Interviewer: The target is a Trm112 family protein from Gammaproteobacteria: MDRKLLEILRCPITKQPLKLLDSTHLETLNRLISEGEMCWADGTAVTEPITEALVTDNQTTIYEVEDGIPVMLEDRSLAADLIFSQ

The starting antibody Fv, with heavy (HC) and light (LC) chains each numbered sequentially, is: VH: EVQLVESGGDLVKPGGSLKLSCAASGFTFSDSIMSWVRQTPDKRLEWVATITHDGSFSYYPDTVKGRFTISRDNAKNTLYLQMSSLKSEDTAMYYCTRIDLDDPDLGLVFDYWGQGTSVTVSS VL: NIMMTQSPSSLAVSAGEKVTMNCKSSQSLYESQLDGNLLAWYQQKPGQSPKLLIYWASERYSGVPDRFTGSGSGTDFTLTISSVQTEDLAVYYCHQLTISLRSTFGGGTKLEIK

Here is the predicted structure of the unmutated complex.
């Protein structure tokens, strides 16, 4: 996604700044997805790999980026605790 | 002063191709998202393309997707619109526009517009 | 795709009169990640390019006289000119541009001075 646009965005829930999820944590996220361990905030299972994502500075919430555009909806958010609890 | 100067507009036949240019000055071009907006003869405004500050992503409405390509050369401070398979409904004044992300108080707006370049698609 | 509908399509008033024009979007323009309504108004005088007039639904751009007032939220927005001047002869467009980086314009409201 556009890195200059990213600088002005805030999490719609917590108002925290956001940053790109680094490649190491993205790999962990996709491993957990493949193991069936990730759900969207609405409780539905995440079934497809994520190619780009954002995380809040406090590392609590992850948003998918689709085709360079963040999907910043509460129901389409992911809890970050399994990614960063290691 | 911010300046955006479009060029390359011409009379072309249906099915033809044309490449528009926009020379930018007076701001850090590589920090801005850039767009093309056209105004048809009936005075309606239509967005036709947007490109991210580094050129990594481009977006189009369905009306031009697959026929138009937006690109940029940040070393030359120049924005381009390559148009192909031109139709009579592509006849318009084409404006180069800027989204300035260095001023976050503006949000997402077209804060500066060039004077436009005229494209006519006619038999 | 977000549709933008402006009304009226045209109007004519005498100098000094108050003018109100409306813009309606097919979905809310509130962007919670930016904490505001991403609605802009543009003024296009005869023979000129459009110029930014209002941003964030209600903020006047630099150099815009205080007789121009934007208001509204969500899907319903208005532009008001409190005392129309002869130089206000123009077409006024509302515009949405969200974090999707896709945008749409209303059809315009043509303001004429009697």
């Amino acid at each position: 996604m556009d890195r200059k646009l990213l600088e002005i965005l805030r999490c719609p829930i917590t108002k925290q700044p956001l940053k790109l999820l680094d490649s190491t944590h993205l790999e962990t996220l996709n491993r957990l997805i493949s193991e069936g361990e990730m759900c969207w905030a609405d409780g539905t299972a995440v079934t497809e790999p994520i190619t780009e994502a954002l995380v809040t500075d406090n590392q609590t919430t992850i948003y998918e980026v689709e085709d360079g555009i963040p999907v910043m909806l509460e129901d389409r958010s992911l809890a970050a605790d399994l990614i960063f609890s290691q | 002063e911010v300046q955006l100067v479009e060029s390359g507009g011409d009379l072309v036949k249906p099915g033809g191709s044309l490449k528009l240019s926009c020379a930018a000055s007076g701001f850090t071009f590589s920090d801005s998202i850039m767009s093309w907006v056209r105004q048809t003869p009936d005075k309606r405004l239509e967005w036709v393309a947007t490109i991210t500050h580094d050129g990594s992503f481009s977006y189009y409405p369905d009306t031009v997707k697959g026929r138009f390509t937006i690109s940029r050369d940040n070393a030359k401070n120049t924005l381009y619109l390559q148009m192909s398979s031109l139709k009579s409904e592509d006849t318009a004044m084409y404006y180069c526009t800027r989204i300035d992300l260095d001023d976050p108080d503006l949000g997402l707006v077209f804060d500066y517009w060039g004077q436009g370049t005229s494209v006519t698609v006619s038999s | 795709n977000i549709m933008m509908t402006q009304s009226p399509s045209s109007l004519a008033v005498s100098a000094g009169e108050k003018v109100t024009m409306n813009c309606k979007s097919s979905q809310s323009l509130y962007e919670s990640q930016l904490d505001g309504n991403l609605l802009a108004w543009y003024q296009q005088k005869p023979g000129q390019s459009p110029k930014l007039l209002i941003y964030w639904a209600s903020e006047r751009y630099s150099g815009v006289p205080d007789r121009f007032t934007g208001s509204g939220s969500g899907t319903d927005f208005t532009l008001t000119i409190s005392s129309v001047q002869t130089e206000d002869l123009a077409v006024y467009y509302c515009h949405q541009l969200t974090i999707s980086l896709r945008s749409t314009f209303g059809g315009g409201t043509k303001l004429e001075i009697k």

Where does it sit?

Designer: On the target's helix residues K4, L5 and I8, and on loops including D2, L9, R10, P12, D67 to P70, and M72. Every structure and outcome here is computed, not measured.

Interviewer: If HC F57H in CDR-H2 and HC P104R in CDR-H3 were the only changes, would binding remain the same?

Designer: No, it is predicted to increase, so this becomes the working design. Histidine keeps phenylalanine's packing on target D67 and G68 and adds a hydrogen bond to the G68 backbone. Arginine rests against I8, which proline only grazes, despite approaching the positive R10. Either swap could be responsible.

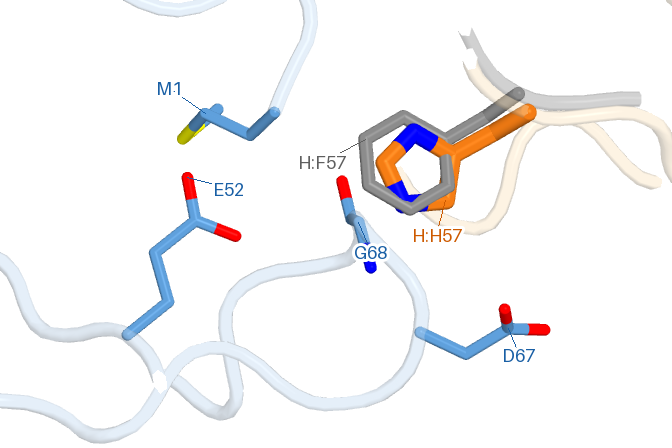
HC F57H near target M1, D67 and G68, with the old side chain gray, the new one orange and target residues blue. Here and below, any dashes link polar atoms that lie close in one sampled model; the text goes by what most predictions agree on, which may be fewer bonds.

Interviewer: Would you expect LC N37E, in CDR-L1, to help engagement?

Designer: No, modelled engagement seems unaffected. Neither residue makes steady contact with the target, so the added charge probably has no partner. Asparagine stays.

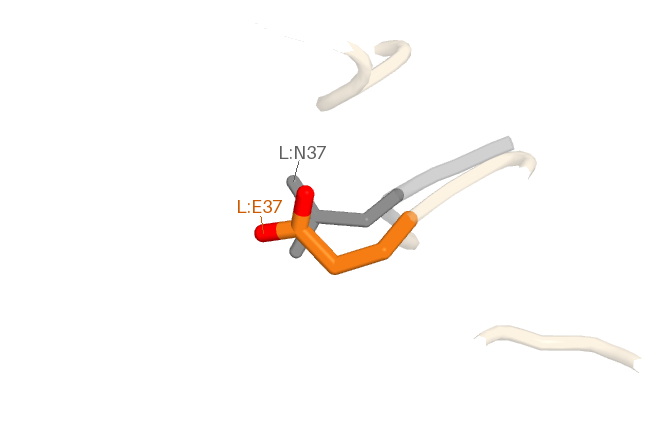
LC N37E, with no target residue close enough to draw.

Interviewer: Following HC H53S, in CDR-H2, how does binding compare?

Designer: It is predicted to bind better, and we keep the swap. Serine retains both backbone and side-chain hydrogen bonding to target D2, though the ring's packing goes, as does HC D31's salt bridge to target K4. A smaller polar group may fit more easily here.

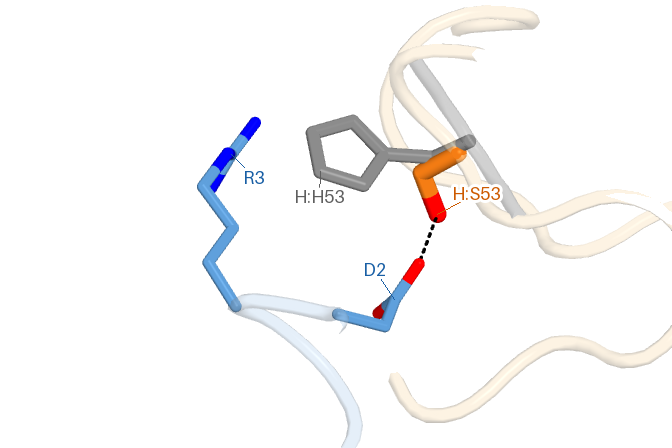
HC H53S beside target D2 and R3.

Interviewer: With HC I33R in CDR-H1 and HC Y59K in CDR-H2, would binding hold steady?

Designer: No, predicted binding falls sharply, so both are dropped. Isoleucine lies against target D2, while tyrosine packs on I69 and hydrogen-bonds to the D67 backbone. Positive charges might seem suited to those aspartates, but no reliable pose emerges to show what they do.

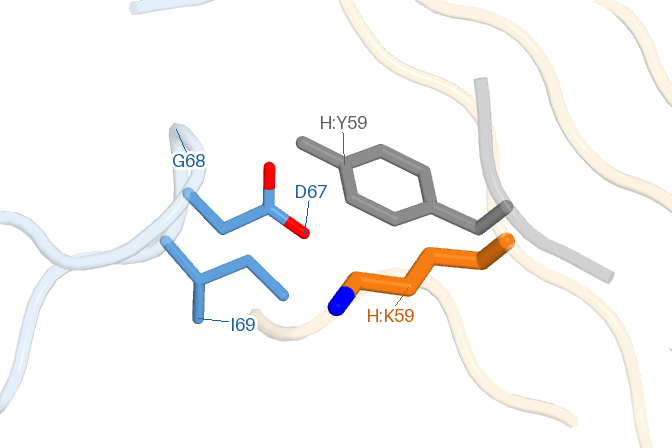
HC Y59K with target D67, G68 and I69.

Interviewer: Should HC Y59I with LC S32N, in CDR-L1, help?

Designer: No, the pair is expected to hinder engagement badly and is discarded. Isoleucine cannot supply tyrosine's hydrogen bond and hardly reaches target I69. Asparagine sits closer to P12 than serine does, and HC H57 picks up a bond to the D67 backbone. I suspect the missing tyrosine outweighs those gains.

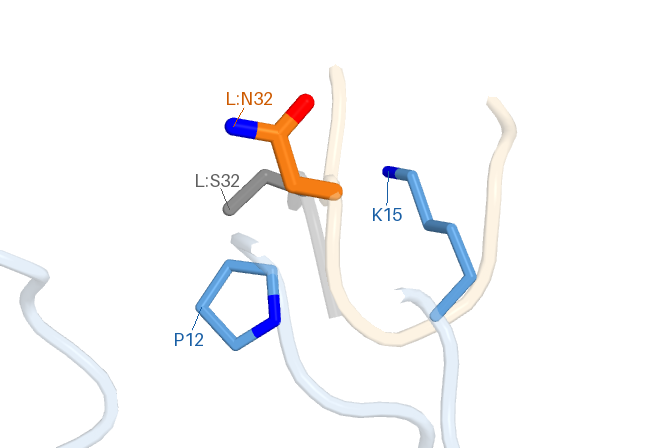
LC S32N near target P12 and K15.

Interviewer: How does the design fare after HC T52D, in CDR-H2?

Designer: Predicted binding is worse, so threonine stays. Both residues lie against target D2, but aspartate puts two negative charges together, and HC Y59 loses its bond to target D67. Repulsion is the likely cause.

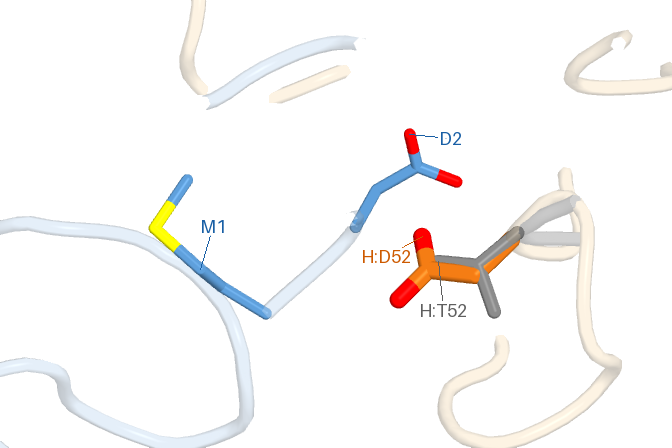
HC T52D beside target M1 and D2.

Interviewer: Would HC D31W in CDR-H1 plus HC L108F in CDR-H3 leave binding unchanged?

Designer: No, computed binding drops steeply, and neither is kept. Tryptophan packs on target K4, as aspartate does, and phenylalanine covers L5 and I8 where leucine just brushes L5. These contacts don't explain the drop, though losing a negative charge near K4 may contribute.

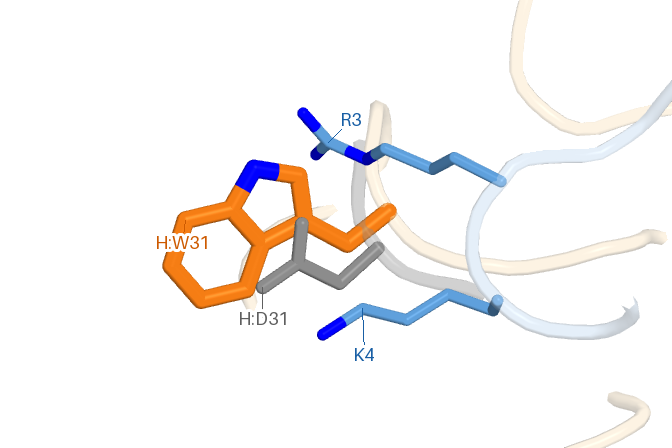
HC D31W next to target R3 and K4.

Interviewer: Would you expect HC S53R to help?

Designer: No, it should hinder engagement severely, so serine stays. Arginine gains a salt bridge with target D2 but also approaches the positive K4, and HC D31 loses its packing there. Bulk and repulsion probably cost more than the bridge returns.

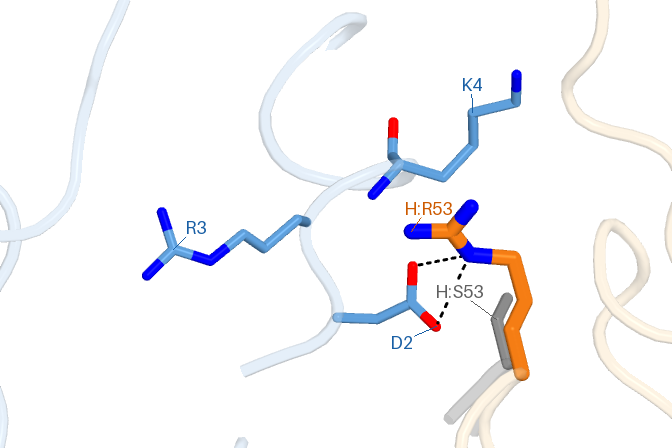
HC S53R among target D2, R3 and K4.

Interviewer: Following HC L108I and LC L34V, in CDR-L1, how does binding compare?

Designer: The prediction is comparable, so the working design stands. Isoleucine meets target I8 instead of skimming L5. Valine keeps leucine's contact with I8 but loses L9, while LC L101 gains L5. This looks like an even exchange of hydrophobic contacts.

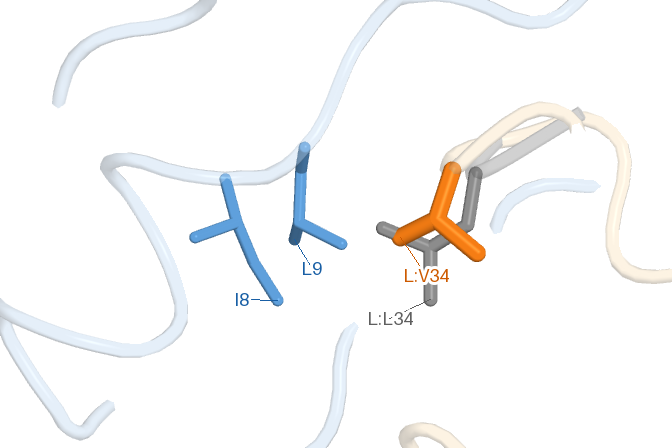
LC L34V beside target I8 and L9.

Interviewer: If HC D102G in CDR-H3 and LC L34R were the only differences, would binding stay the same?

Designer: No, it is predicted to decrease, and we keep neither. Glycine gives up a salt bridge with target K4. Arginine scarcely reaches I8, where leucine covers I8 and L9, and LC Q33 loses its backbone bond to target R10. Any of these losses could matter.

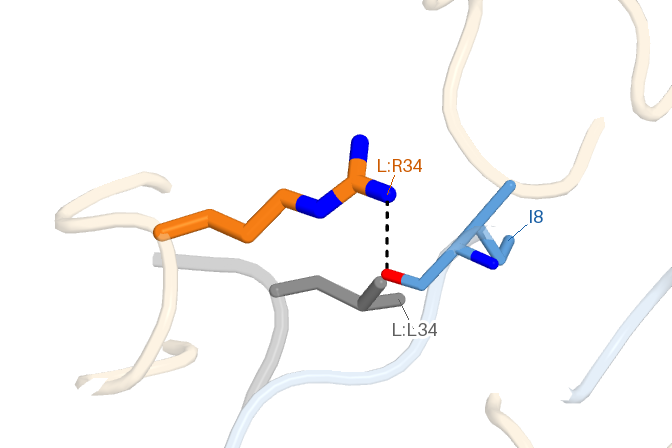
LC L34R near target I8, with the old binder laid onto the new pose.

Interviewer: Should LC D35A in CDR-L1 and LC I99L in CDR-L3 help?

Designer: No, they are expected to hinder engagement and are set aside. Neither residue at LC 35 has a steady target contact. Leucine settles on target L9, whereas isoleucine lightly touches L5, L9, I69 and P70. The contacts offer no clear explanation.

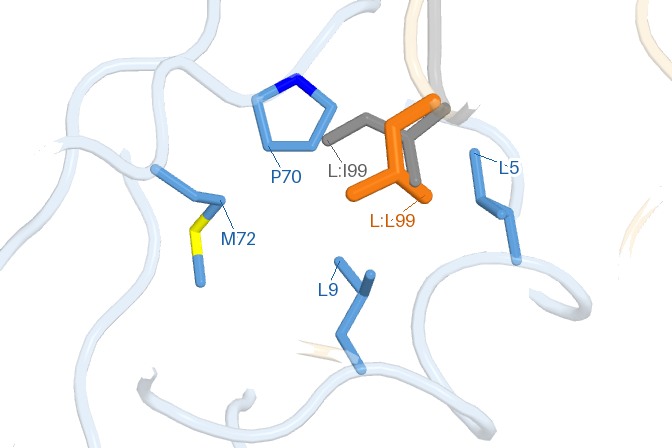
LC I99L among target L5, L9, P70 and M72.

Interviewer: How does binding compare after HC D31G with LC S100I, in CDR-L3?

Designer: It is worse in the model, so both go. Isoleucine packs on target I69, which serine only grazes, but glycine surrenders most of aspartate's contact with K4. That fits a preference for aspartate at HC 31, without isolating it.

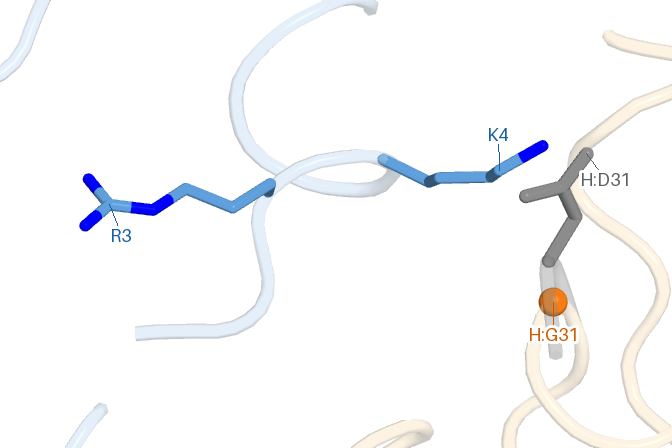
HC D31G near target R3 and K4.

Interviewer: Would HC I33S together with LC L34V leave binding as it is?

Designer: No, predicted binding decreases greatly, and the pair is dropped. Serine trades packing on target D2 for a hydrogen bond, while HC T52's packing and HC S53's backbone bond to D2 disappear. Valine again loses target L9. Since it appears tolerable in the earlier pairing, serine is the likelier culprit.

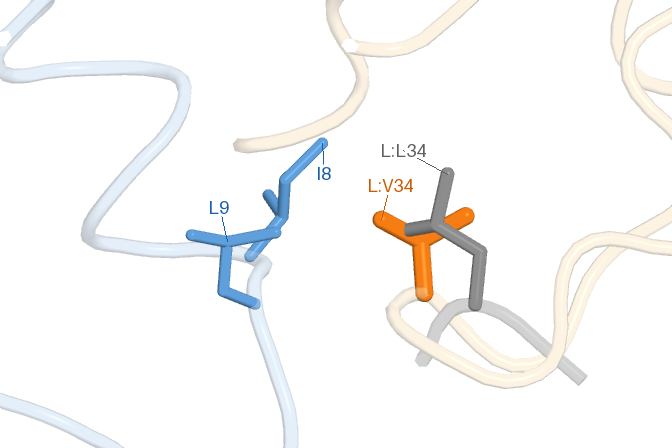
LC L34V with target I8 and L9.

Interviewer: Would you expect HC I33N with HC L101F, in CDR-H3, to help?

Designer: No, they should hinder engagement heavily, so neither stays. The original isoleucine packs on target D2, and the leucine on K4 and L5. The new pose is too uncertain to read, though disturbing both adjacent supports could plausibly unseat the binder.

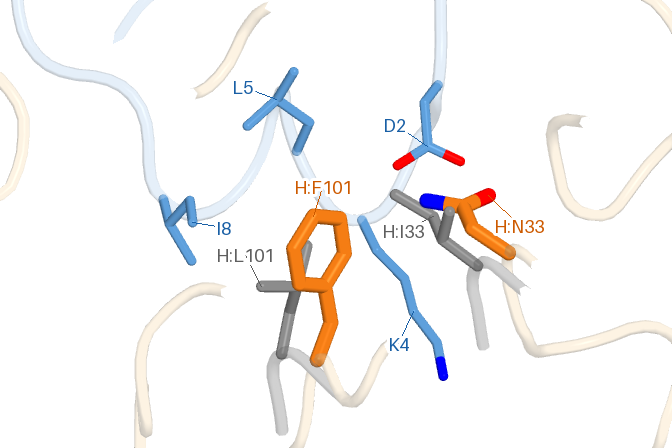
HC L101F and HC I33N with target D2, K4, L5 and I8.

Interviewer: Following HC S53N and LC Q33W, in CDR-L1, how does it compare?

Designer: It is predicted to bind comparably, so the working design stands. Asparagine keeps the backbone bond to target D2 but loses the side-chain one. Tryptophan retains glutamine's L9 contact and backbone bond to R10, exchanging M72 for P12, L18, Y63 and P70. Gains and losses may cancel.

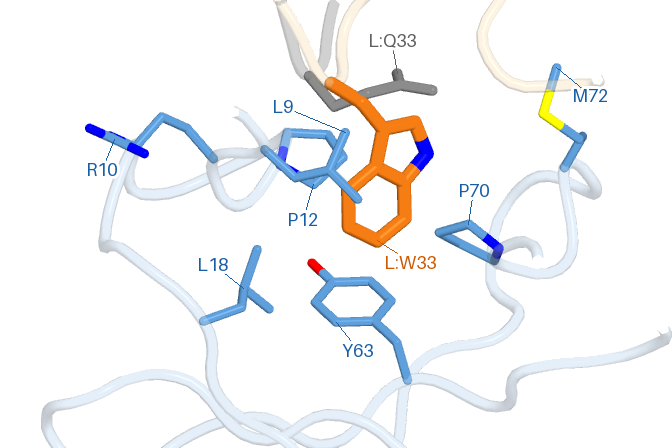
LC Q33W among target L9, R10, P12, L18, Y63 and P70.

Interviewer: With HC H57N and LC Q33F, would binding remain the same?

Designer: Yes, predicted binding is about the same, and neither carries forward. Asparagine loosens histidine's contact with target D67 and G68. Phenylalanine keeps the R10 backbone bond and M72, losing L9 but reaching C11, P12, L18 and Y63. Its wider packing may offset the lost ring at HC 57.

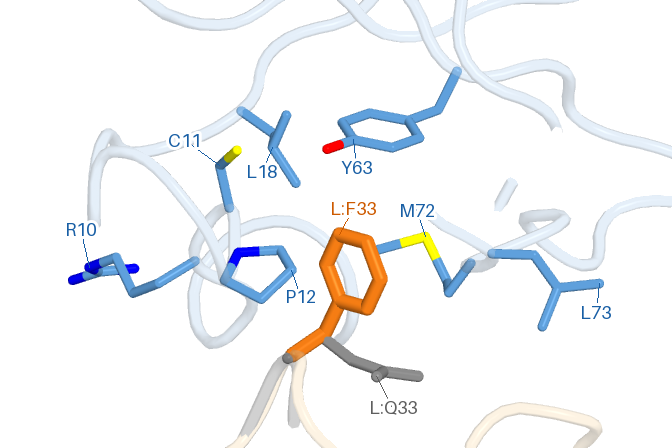
LC Q33F among target R10, C11, P12, L18, Y63 and M72.

Interviewer: Should HC S53T with LC Q33Y help engagement?

Designer: Yes, it should help, and both enter the working design. Threonine keeps serine's hydrogen bonds to target D2 and adds packing on D2 and K4, plausibly through its methyl group. Tyrosine preserves glutamine's contacts with L9, R10 and M72. LC I99 settles onto target L9 and P70, although LC L34 loses L9 and HC D54 nears the like-charged D2. The credit can't be divided.

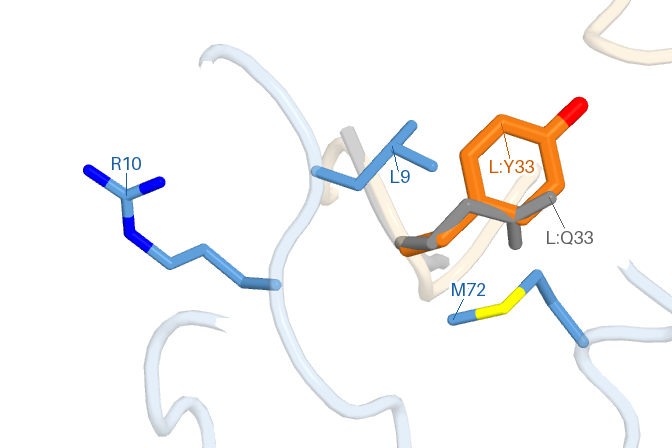
LC Q33Y beside target L9, R10 and M72.

Interviewer: How does binding compare following HC T53H and LC S100E?

Designer: It is predicted to be worse, so neither is kept. Histidine maintains the bonds to target D2 but packs on R3 instead of K4. Glutamate presses a charged side chain against the hydrophobic I69, which serine only brushes. Either could hurt, though the earlier H53S round also points away from histidine.

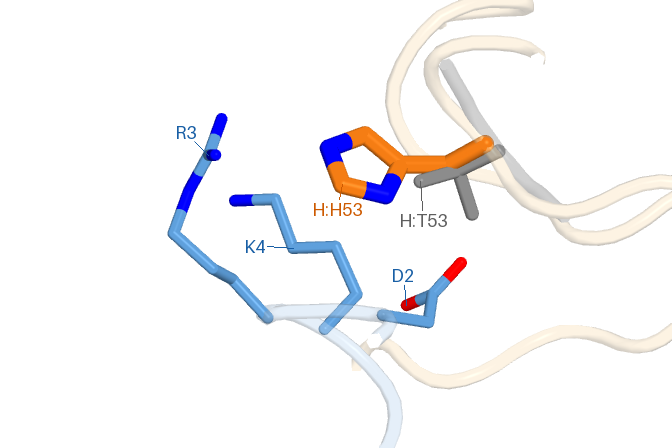
HC T53H beside target D2, R3 and K4.

Interviewer: Which design comes out best overall?

Designer: The one carrying HC H53T, F57H and P104R with LC Q33Y. Its modelled interface is confident, and its predicted binding is far better than the start's. Its sequence is: VH: EVQLVESGGDLVKPGGSLKLSCAASGFTFSDSIMSWVRQTPDKRLEWVATITTDGSHSYYPDTVKGRFTISRDNAKNTLYLQMSSLKSEDTAMYYCTRIDLDDRDLGLVFDYWGQGTSVTVSS VL: NIMMTQSPSSLAVSAGEKVTMNCKSSQSLYESYLDGNLLAWYQQKPGQSPKLLIYWASERYSGVPDRFTGSGSGTDFTLTISSVQTEDLAVYYCHQLTISLRSTFGGGTKLEIK

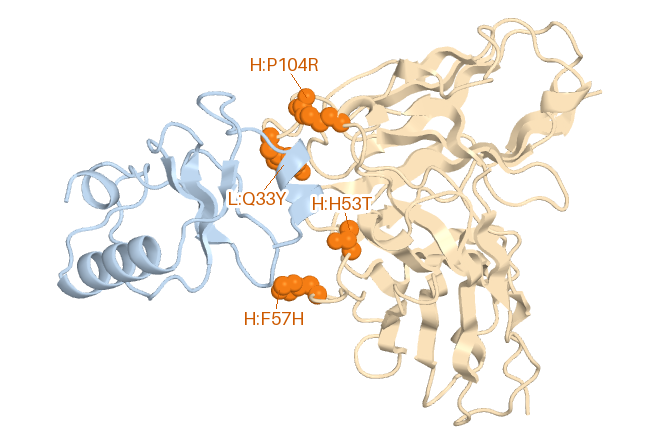
The whole final complex, with the target pale blue, the binder pale orange and the side chains changed from the start as orange spheres.

Interviewer: What does this target want from a binder?

Designer: Around target D2, the predictions favor a small hydroxyl side chain at HC 53, supported by HC I33 and T52. At target K4, they favor aspartates at HC 31 and 102, with HC L101 packing alongside. The target's D67 to I69 loop appears to suit rings that can hydrogen-bond, as in HC H57 and Y59.

The hydrophobic patch of target L5, I8, L9, P70 and M72 takes aliphatic side chains at LC 34, 99 and 101, with HC R104 lying against I8. LC 33 accommodates aromatic rings while keeping its backbone bond to target R10.

The predictions argue against negative charge at HC 52 and bulky or positive residues at HC 53. Less firmly, because those swaps come in pairs, they discourage replacing HC D31, I33 or Y59. Extra contacts alone don't ensure better predicted binding, especially when they disturb the arrangement around target D2 and K4.